# A nanobody against Peptidase A2A, edit by edit

An isoleucine on a loop of Peptidase A2A, from an Anaerolineae bacterium, lay at the centre of the starting interface. Residues from the nanobody's framework and from each of its CDRs gathered around it, and the target's neighbouring strands carried a phenylalanine and several arginines. All structures and outcomes here were computed, and none of these binders was made or assayed.

Target sequence: MTERYPLVGLSLGMVLTEGRFFGPITVRDSVLLLDTGSSLTTIQTQLAIELGLDPHSATEYRAIRTFDGLVRLPVVRVPRVRVLGQQIENLAVACADFSPRLGLDGVLGLNFLQHFDLRINFREKFIELQ

Starting nanobody: DVQLVESGGGSVQAGGSLRLSCAASGRTLRIDNNAWFRQAPGKEREFVVAIFRKEDYTSYADSVKGRFTISVDNAKDTVYLQMNSLKPEDTAVYYCAAVEDDKRKKEVKVYWGLGTQVTVSS

Predicted complex (target, then binder):
Amino acid sequence: MTERYPLVGLSLGMVLTEGRFFGPITVRDSVLLLDTGSSLTTIQTQLAIELGLDPHSATEYRAIRTFDGLVRLPVVRVPRVRVLGQQIENLAVACADFSPRLGLDGVLGLNFLQHFDLRINFREKFIELQ
Amino acid sequence: DVQLVESGGGSVQAGGSLRLSCAASGRTLRIDNNAWFRQAPGKEREFVVAIFRKEDYTSYADSVKGRFTISVDNAKDTVYLQMNSLKPEDTAVYYCAAVEDDKRKKEVKVYWGLGTQVTVSS
């Protein structure tokens, strides 16, 4: 059965969702921008640190195209990420420093979303993953 | 503070089994998660397994998946690690950990045990 989740953030011009990130021994809930234009899920560097993942010692980096150019970001492997009733284990997640004024903990990208059927209904104001 | 004491370590031949115990006592704390780590000679401490109590989720390191099982006995405040099909590369000091995660303050406190030696011979 597919759960429907309310669309949040439209007044800010965004589709926001809650994500749950599991580190080795900690878990954090987060506010994510849903972004089909991003190839890789990205989170605040501090969030990765709180999860007990060490972005400063990362051995994997990915180049990410942004509107401001190409940026190389450290990548951590998150044991489990749960969003909109779906989950992926060992997800590659880039770490970056977003402005704290935006209230965002990260961006949910295609490396999560492409595994599911995504439905966004703006008229009825719900989102589902199946 | 929470006091953690591991027991059940020892020597065993490859293919054998051991069950580690970690007894927790001390002040009343909210323990959110429990974990086992291990440290082999000359290596850094590495993650083995964690159980997330509220989320009812257990995460195993790939190297032990299918061979090790974590469990918790809340009545005895005891965490167990059942280790089956042991290999020489499992030789290490095993540490239990209790995690108190104050998400409101964004503070994580990890309580470590003293460690118990596990030696797996060929």

Residues are numbered sequentially along each chain, without an antibody numbering scheme. Each mutant was made from the best design so far, called the parent sequence, and compared with it.

## The CDR2 flank and the charges of CDR3

S59V, in CDR2, ranked worse than the starting sequence. Serine had only grazed target P79. Valine packed against that proline, but binder F52 lost its packing on target F22 and I25, which may have outweighed the local gain.

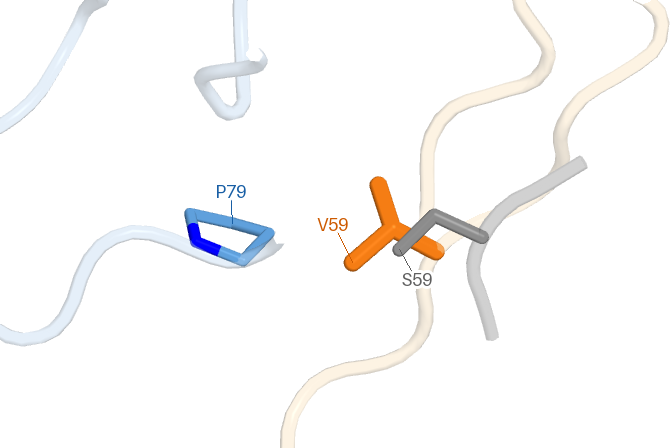
S59V beside target P79, with the old side chain in gray, the new one in orange and the target in blue. The close-ups each come from a single predicted structure, whose polar contacts are dashed; the text counts only contacts that most of the models share.

D101G, in CDR3, was predicted to be very harmful. The aspartate had formed a salt bridge with target R28, and the glycine mutant could not be placed reliably on the target. Loss of the charge pair is a likely cause, perhaps compounded by a more flexible loop.

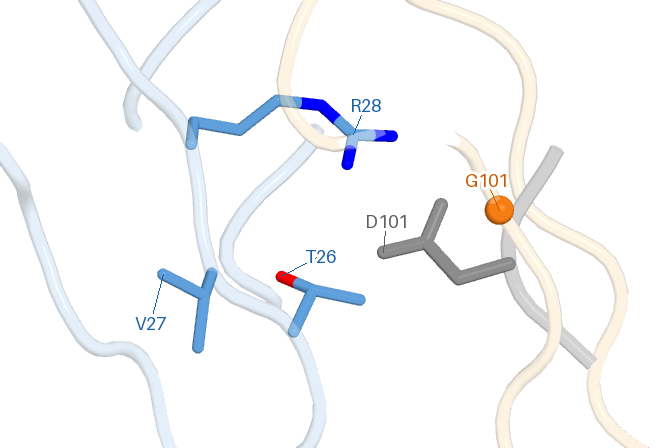
D101G with target T26, V27 and R28.

With S59D, the modelled interaction stayed about the same. Aspartate exchanged the faint contact with target P79 for a salt bridge to target R80, and binder V110 came to rest on target I25. These additions brought no net benefit, possibly because stripping water from charged groups offsets much of their attraction. The starting design remained the parent sequence.

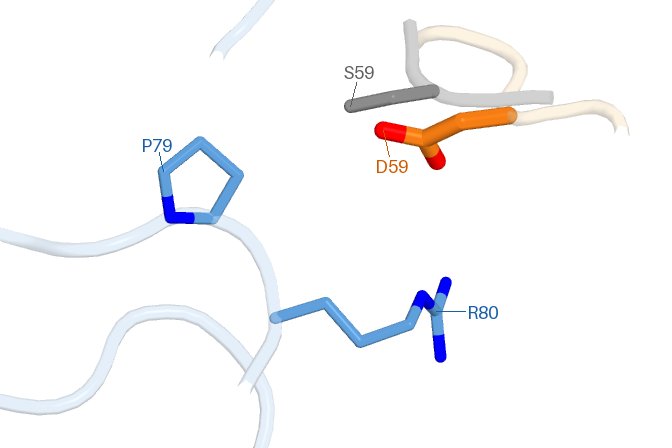
S59D with target P79 and R80.

K103R, in CDR3, ranked better and was carried forward. Lysine had scarcely reached target V27 and R28, whereas arginine packed on V27, although it also approached the like charge of target R20. Binder E55 gained a salt bridge with R20, and binder D101 added packing on target T26 and a hydrogen bond to the V27 backbone. The benefit may have come from these neighbours as much as from the arginine.

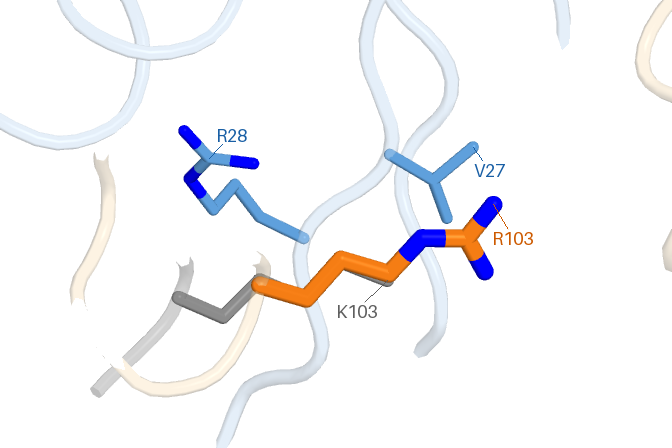
K103R with target V27 and R28.

## CDR2 around target F22 and R80

The modelled interaction got stronger with Y57D, which joined K103R in the parent sequence. Tyrosine had lain against target F22 and R80. Aspartate still touched F22 and formed salt bridges with target R80 and R82, so a negative charge appeared to suit this pair of arginines better than a ring did. Elsewhere, framework F37 and F47 gained packing on target P24 and P79, respectively. Binder E55 left target R20 and F22 for V27, and binder F52 lost target I25.

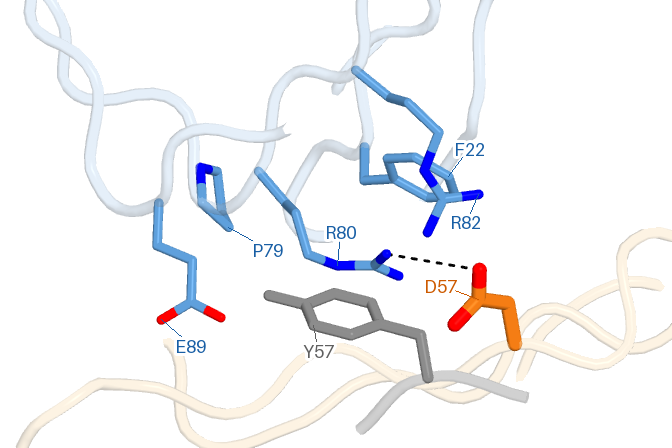
Y57D among target F22, P79, R80, R82 and E89.

F52M was predicted to be harmful. The binder's phenylalanine had spanned target F22, T26 and V27. Methionine kept T26 and V27 and added I25 but lost F22, while binder S59 gained packing on target R80. A flexible chain seemed an incomplete substitute for the ring.

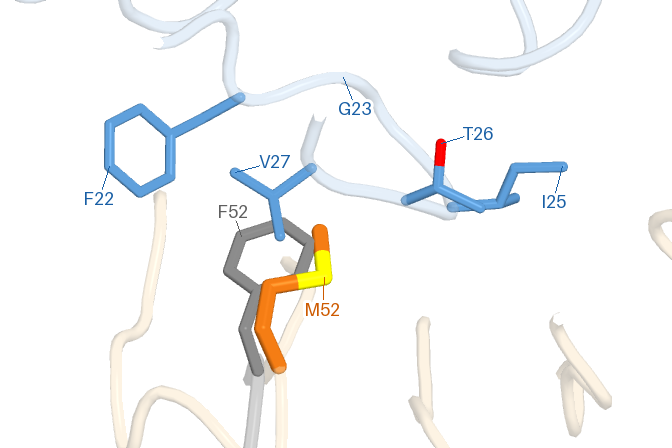
F52M with target F22, G23, I25, T26 and V27.

F52I ranked far worse. Isoleucine retained target F22 and V27 but gave up T26. Binder E55, D57 and D101 also lost packing, on target V27, F22 and T26 respectively, although framework D62 gained a hydrogen bond to target N90. Hydrophobicity alone was apparently not enough, and the shorter, branched shape may have unsettled its neighbours.

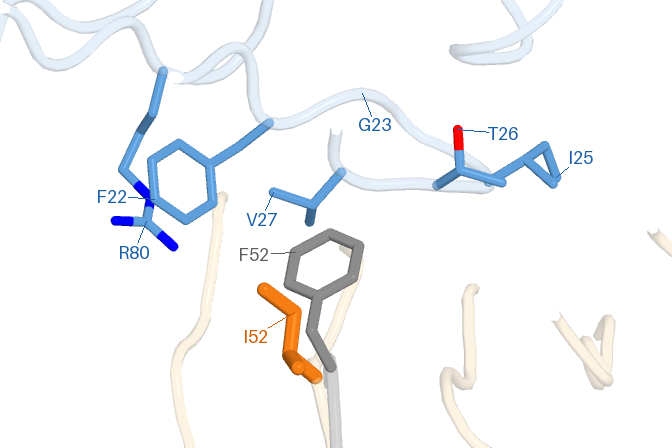
F52I with target F22, I25, T26, V27 and R80.

S59V, now made on the Y57D/K103R background, was predicted to be helpful and was kept. Here serine had been hydrogen-bonded to target R80, and valine replaced that bond with packing on target F22, P79 and R80. Binder D101 lost its packing on target T26.

In the starting design, the same valine had reached only P79 and had cost binder F52 some contacts. This time F52 was undisturbed. Replacing the bulky tyrosine at nearby position 57 may have given valine room, though the backgrounds also differed at position 103. An edit rejected once can thus be worth repeating after its surroundings change.

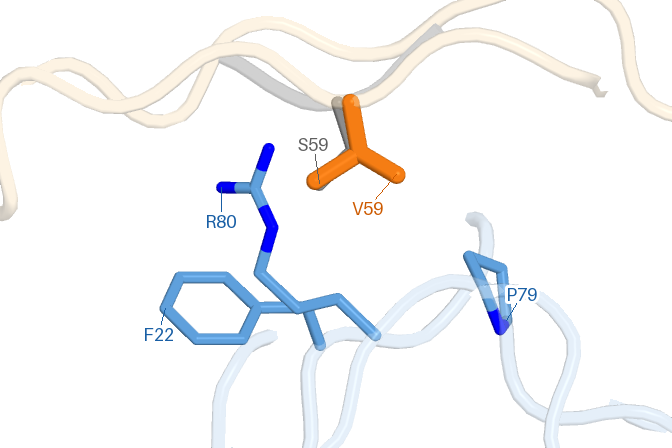
S59V with target F22, P79 and R80.

D57F made the modelled interaction much weaker. The edit removed the carboxylate that had paired with target R80 and R82, and no dependable arrangement of the complex emerged. The lost charge probably mattered, but it may not be the whole explanation, since the similarly aromatic tyrosine had been accommodated in earlier backgrounds.

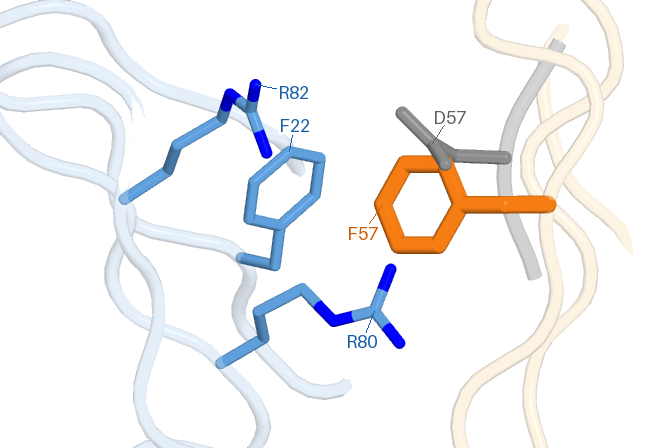
D57F with target F22, R80 and R82.

## CDR3 beside target R28

D101Q ranked worse. Glutamine packed on target T26 and hydrogen-bonded to the backbone of target V27, but the aspartate's salt bridge with target R28 was gone. Binder K106 also replaced binder R103 as the positive charge close to R28. The neutral contacts seemed unable to make up for the ion pair.

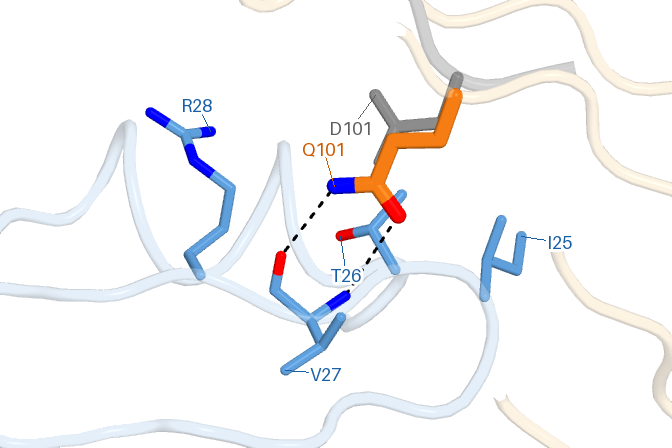
D101Q with target I25, T26, V27 and R28.

R103Q was predicted to be harmless but no improvement, so arginine stayed. In this parent sequence, binder R103 sat near the like charge of target R28, which glutamine merely brushed. Removing that apparent repulsion did not help, suggesting that the charge at position 103 mattered little by this stage.

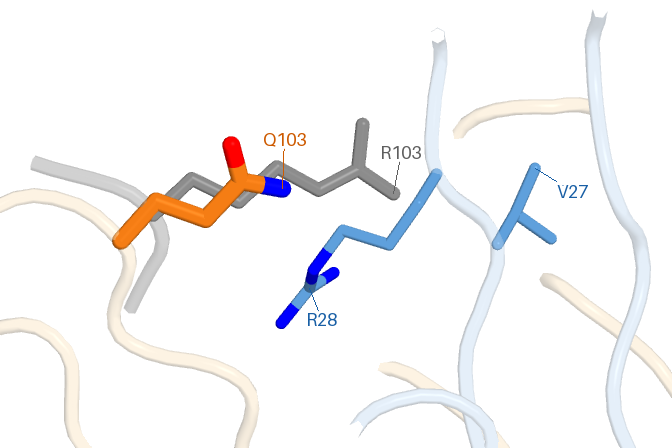
R103Q with target V27 and R28.

## Along the target segment from F22 to R28

A50K, in CDR2, ranked far worse. The small alanine had sat just within reach of target G23 and P24, and the lysine mutant yielded no trustworthy model of the complex. A long, charged side chain probably could not fit so close to the target's loop.

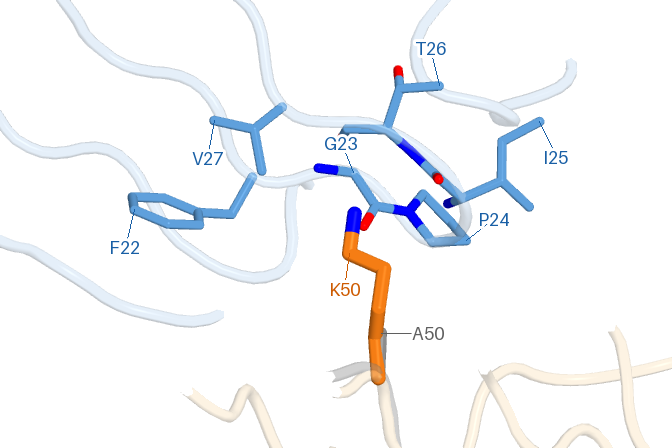
A50K laid onto the pose of the parent sequence, with target F22 through V27.

F52Q was predicted to be very harmful. Where the ring had covered target F22, T26 and V27, glutamine held only V27. Binder E55 lost V27 and binder V59 lost F22, while binder D62 and V110 gained packing on target N90 and I25. A polar amide appeared to be a poor match for this largely nonpolar patch.

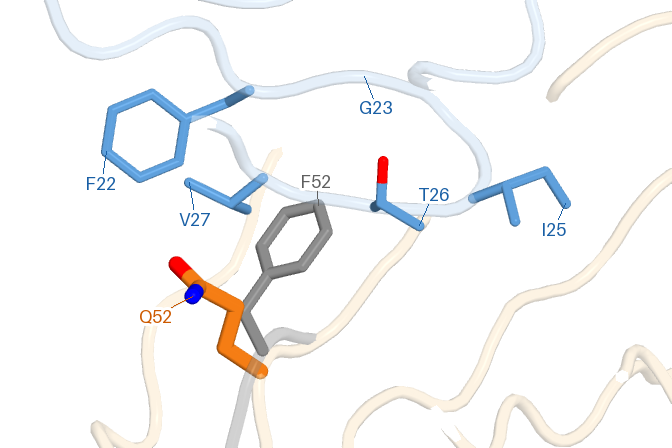
F52Q with target F22, G23, I25, T26 and V27.

The modelled interaction got weaker with D101E. Glutamate formed a salt bridge with target R28 just as aspartate had, so the contacts did not explain the result. Its extra length and flexibility may have made the same pairing less favorable.

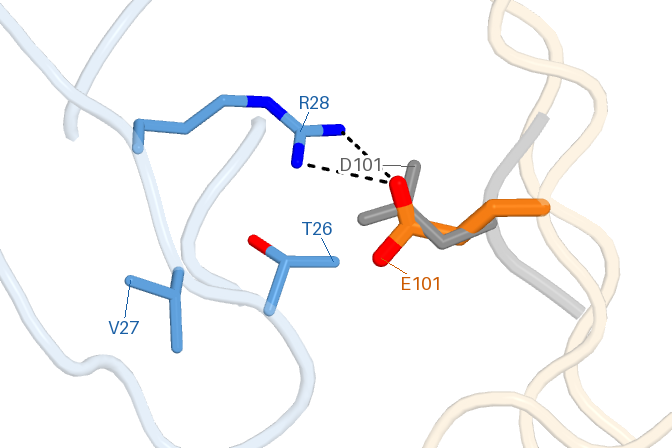
D101E with target T26, V27 and R28.

F52V ranked far worse. Valine lost target T26 and only skimmed target F22 and V27, probably because it was too short to fill the ring's space. Binder E55 traded target V27 for a salt bridge with R20, binder D62 shifted from target E89 to N90, and binder V110 met target I25. These rearrangements did not compensate.

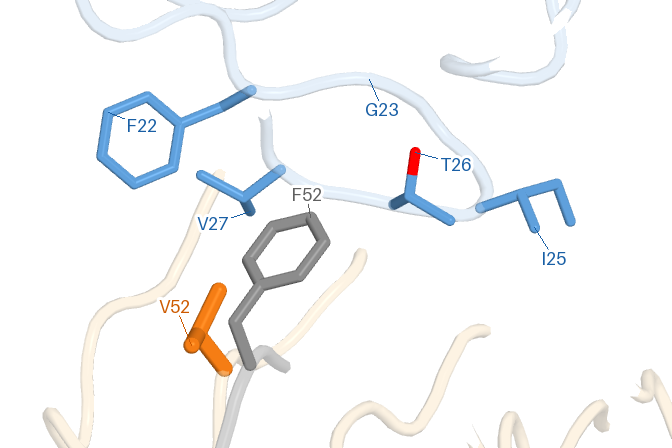
F52V with target F22, G23, I25, T26 and V27.

## The whole interface

The best design was Y57D/S59V/K103R. It ranked far better than the starting nanobody, and its interface was predicted with confidence.

Final sequence: DVQLVESGGGSVQAGGSLRLSCAASGRTLRIDNNAWFRQAPGKEREFVVAIFRKEDDTVYADSVKGRFTISVDNAKDTVYLQMNSLKPEDTAVYYCAAVEDDRRKKEVKVYWGLGTQVTVSS

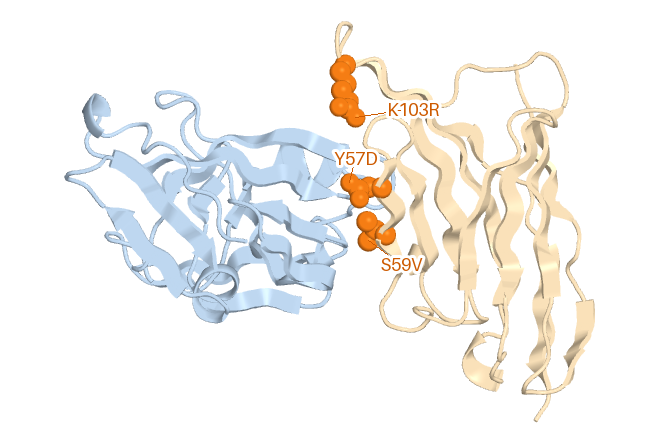
The final complex, with the target in pale blue, the binder in pale orange and the side chains of Y57D/S59V/K103R as orange spheres.

The predictions favored a binder that combined nonpolar packing around target F22 with acidic side chains facing the target's arginines. At binder position 52 they preferred phenylalanine, spanning target F22, T26 and V27. They preferred aspartate at position 57, paired with target R80 and R82, and again at position 101, paired with target R28. Valine at 59 was favored only in the background where it also reached target F22 and R80. At 103, arginine ranked above lysine, and glutamine later did about as well as arginine.

Several unedited binder residues supported the model, though their importance was not probed. N33, F37, F47 and V99 surrounded target P24 and I25, V108 lay on target T26, the T58 backbone hydrogen-bonded to target R80, and K65 paired with target E89.

The predictions argued against aliphatic or polar replacements for binder F52, lysine in place of the small A50, phenylalanine at position 57, and neutralizing or lengthening D101.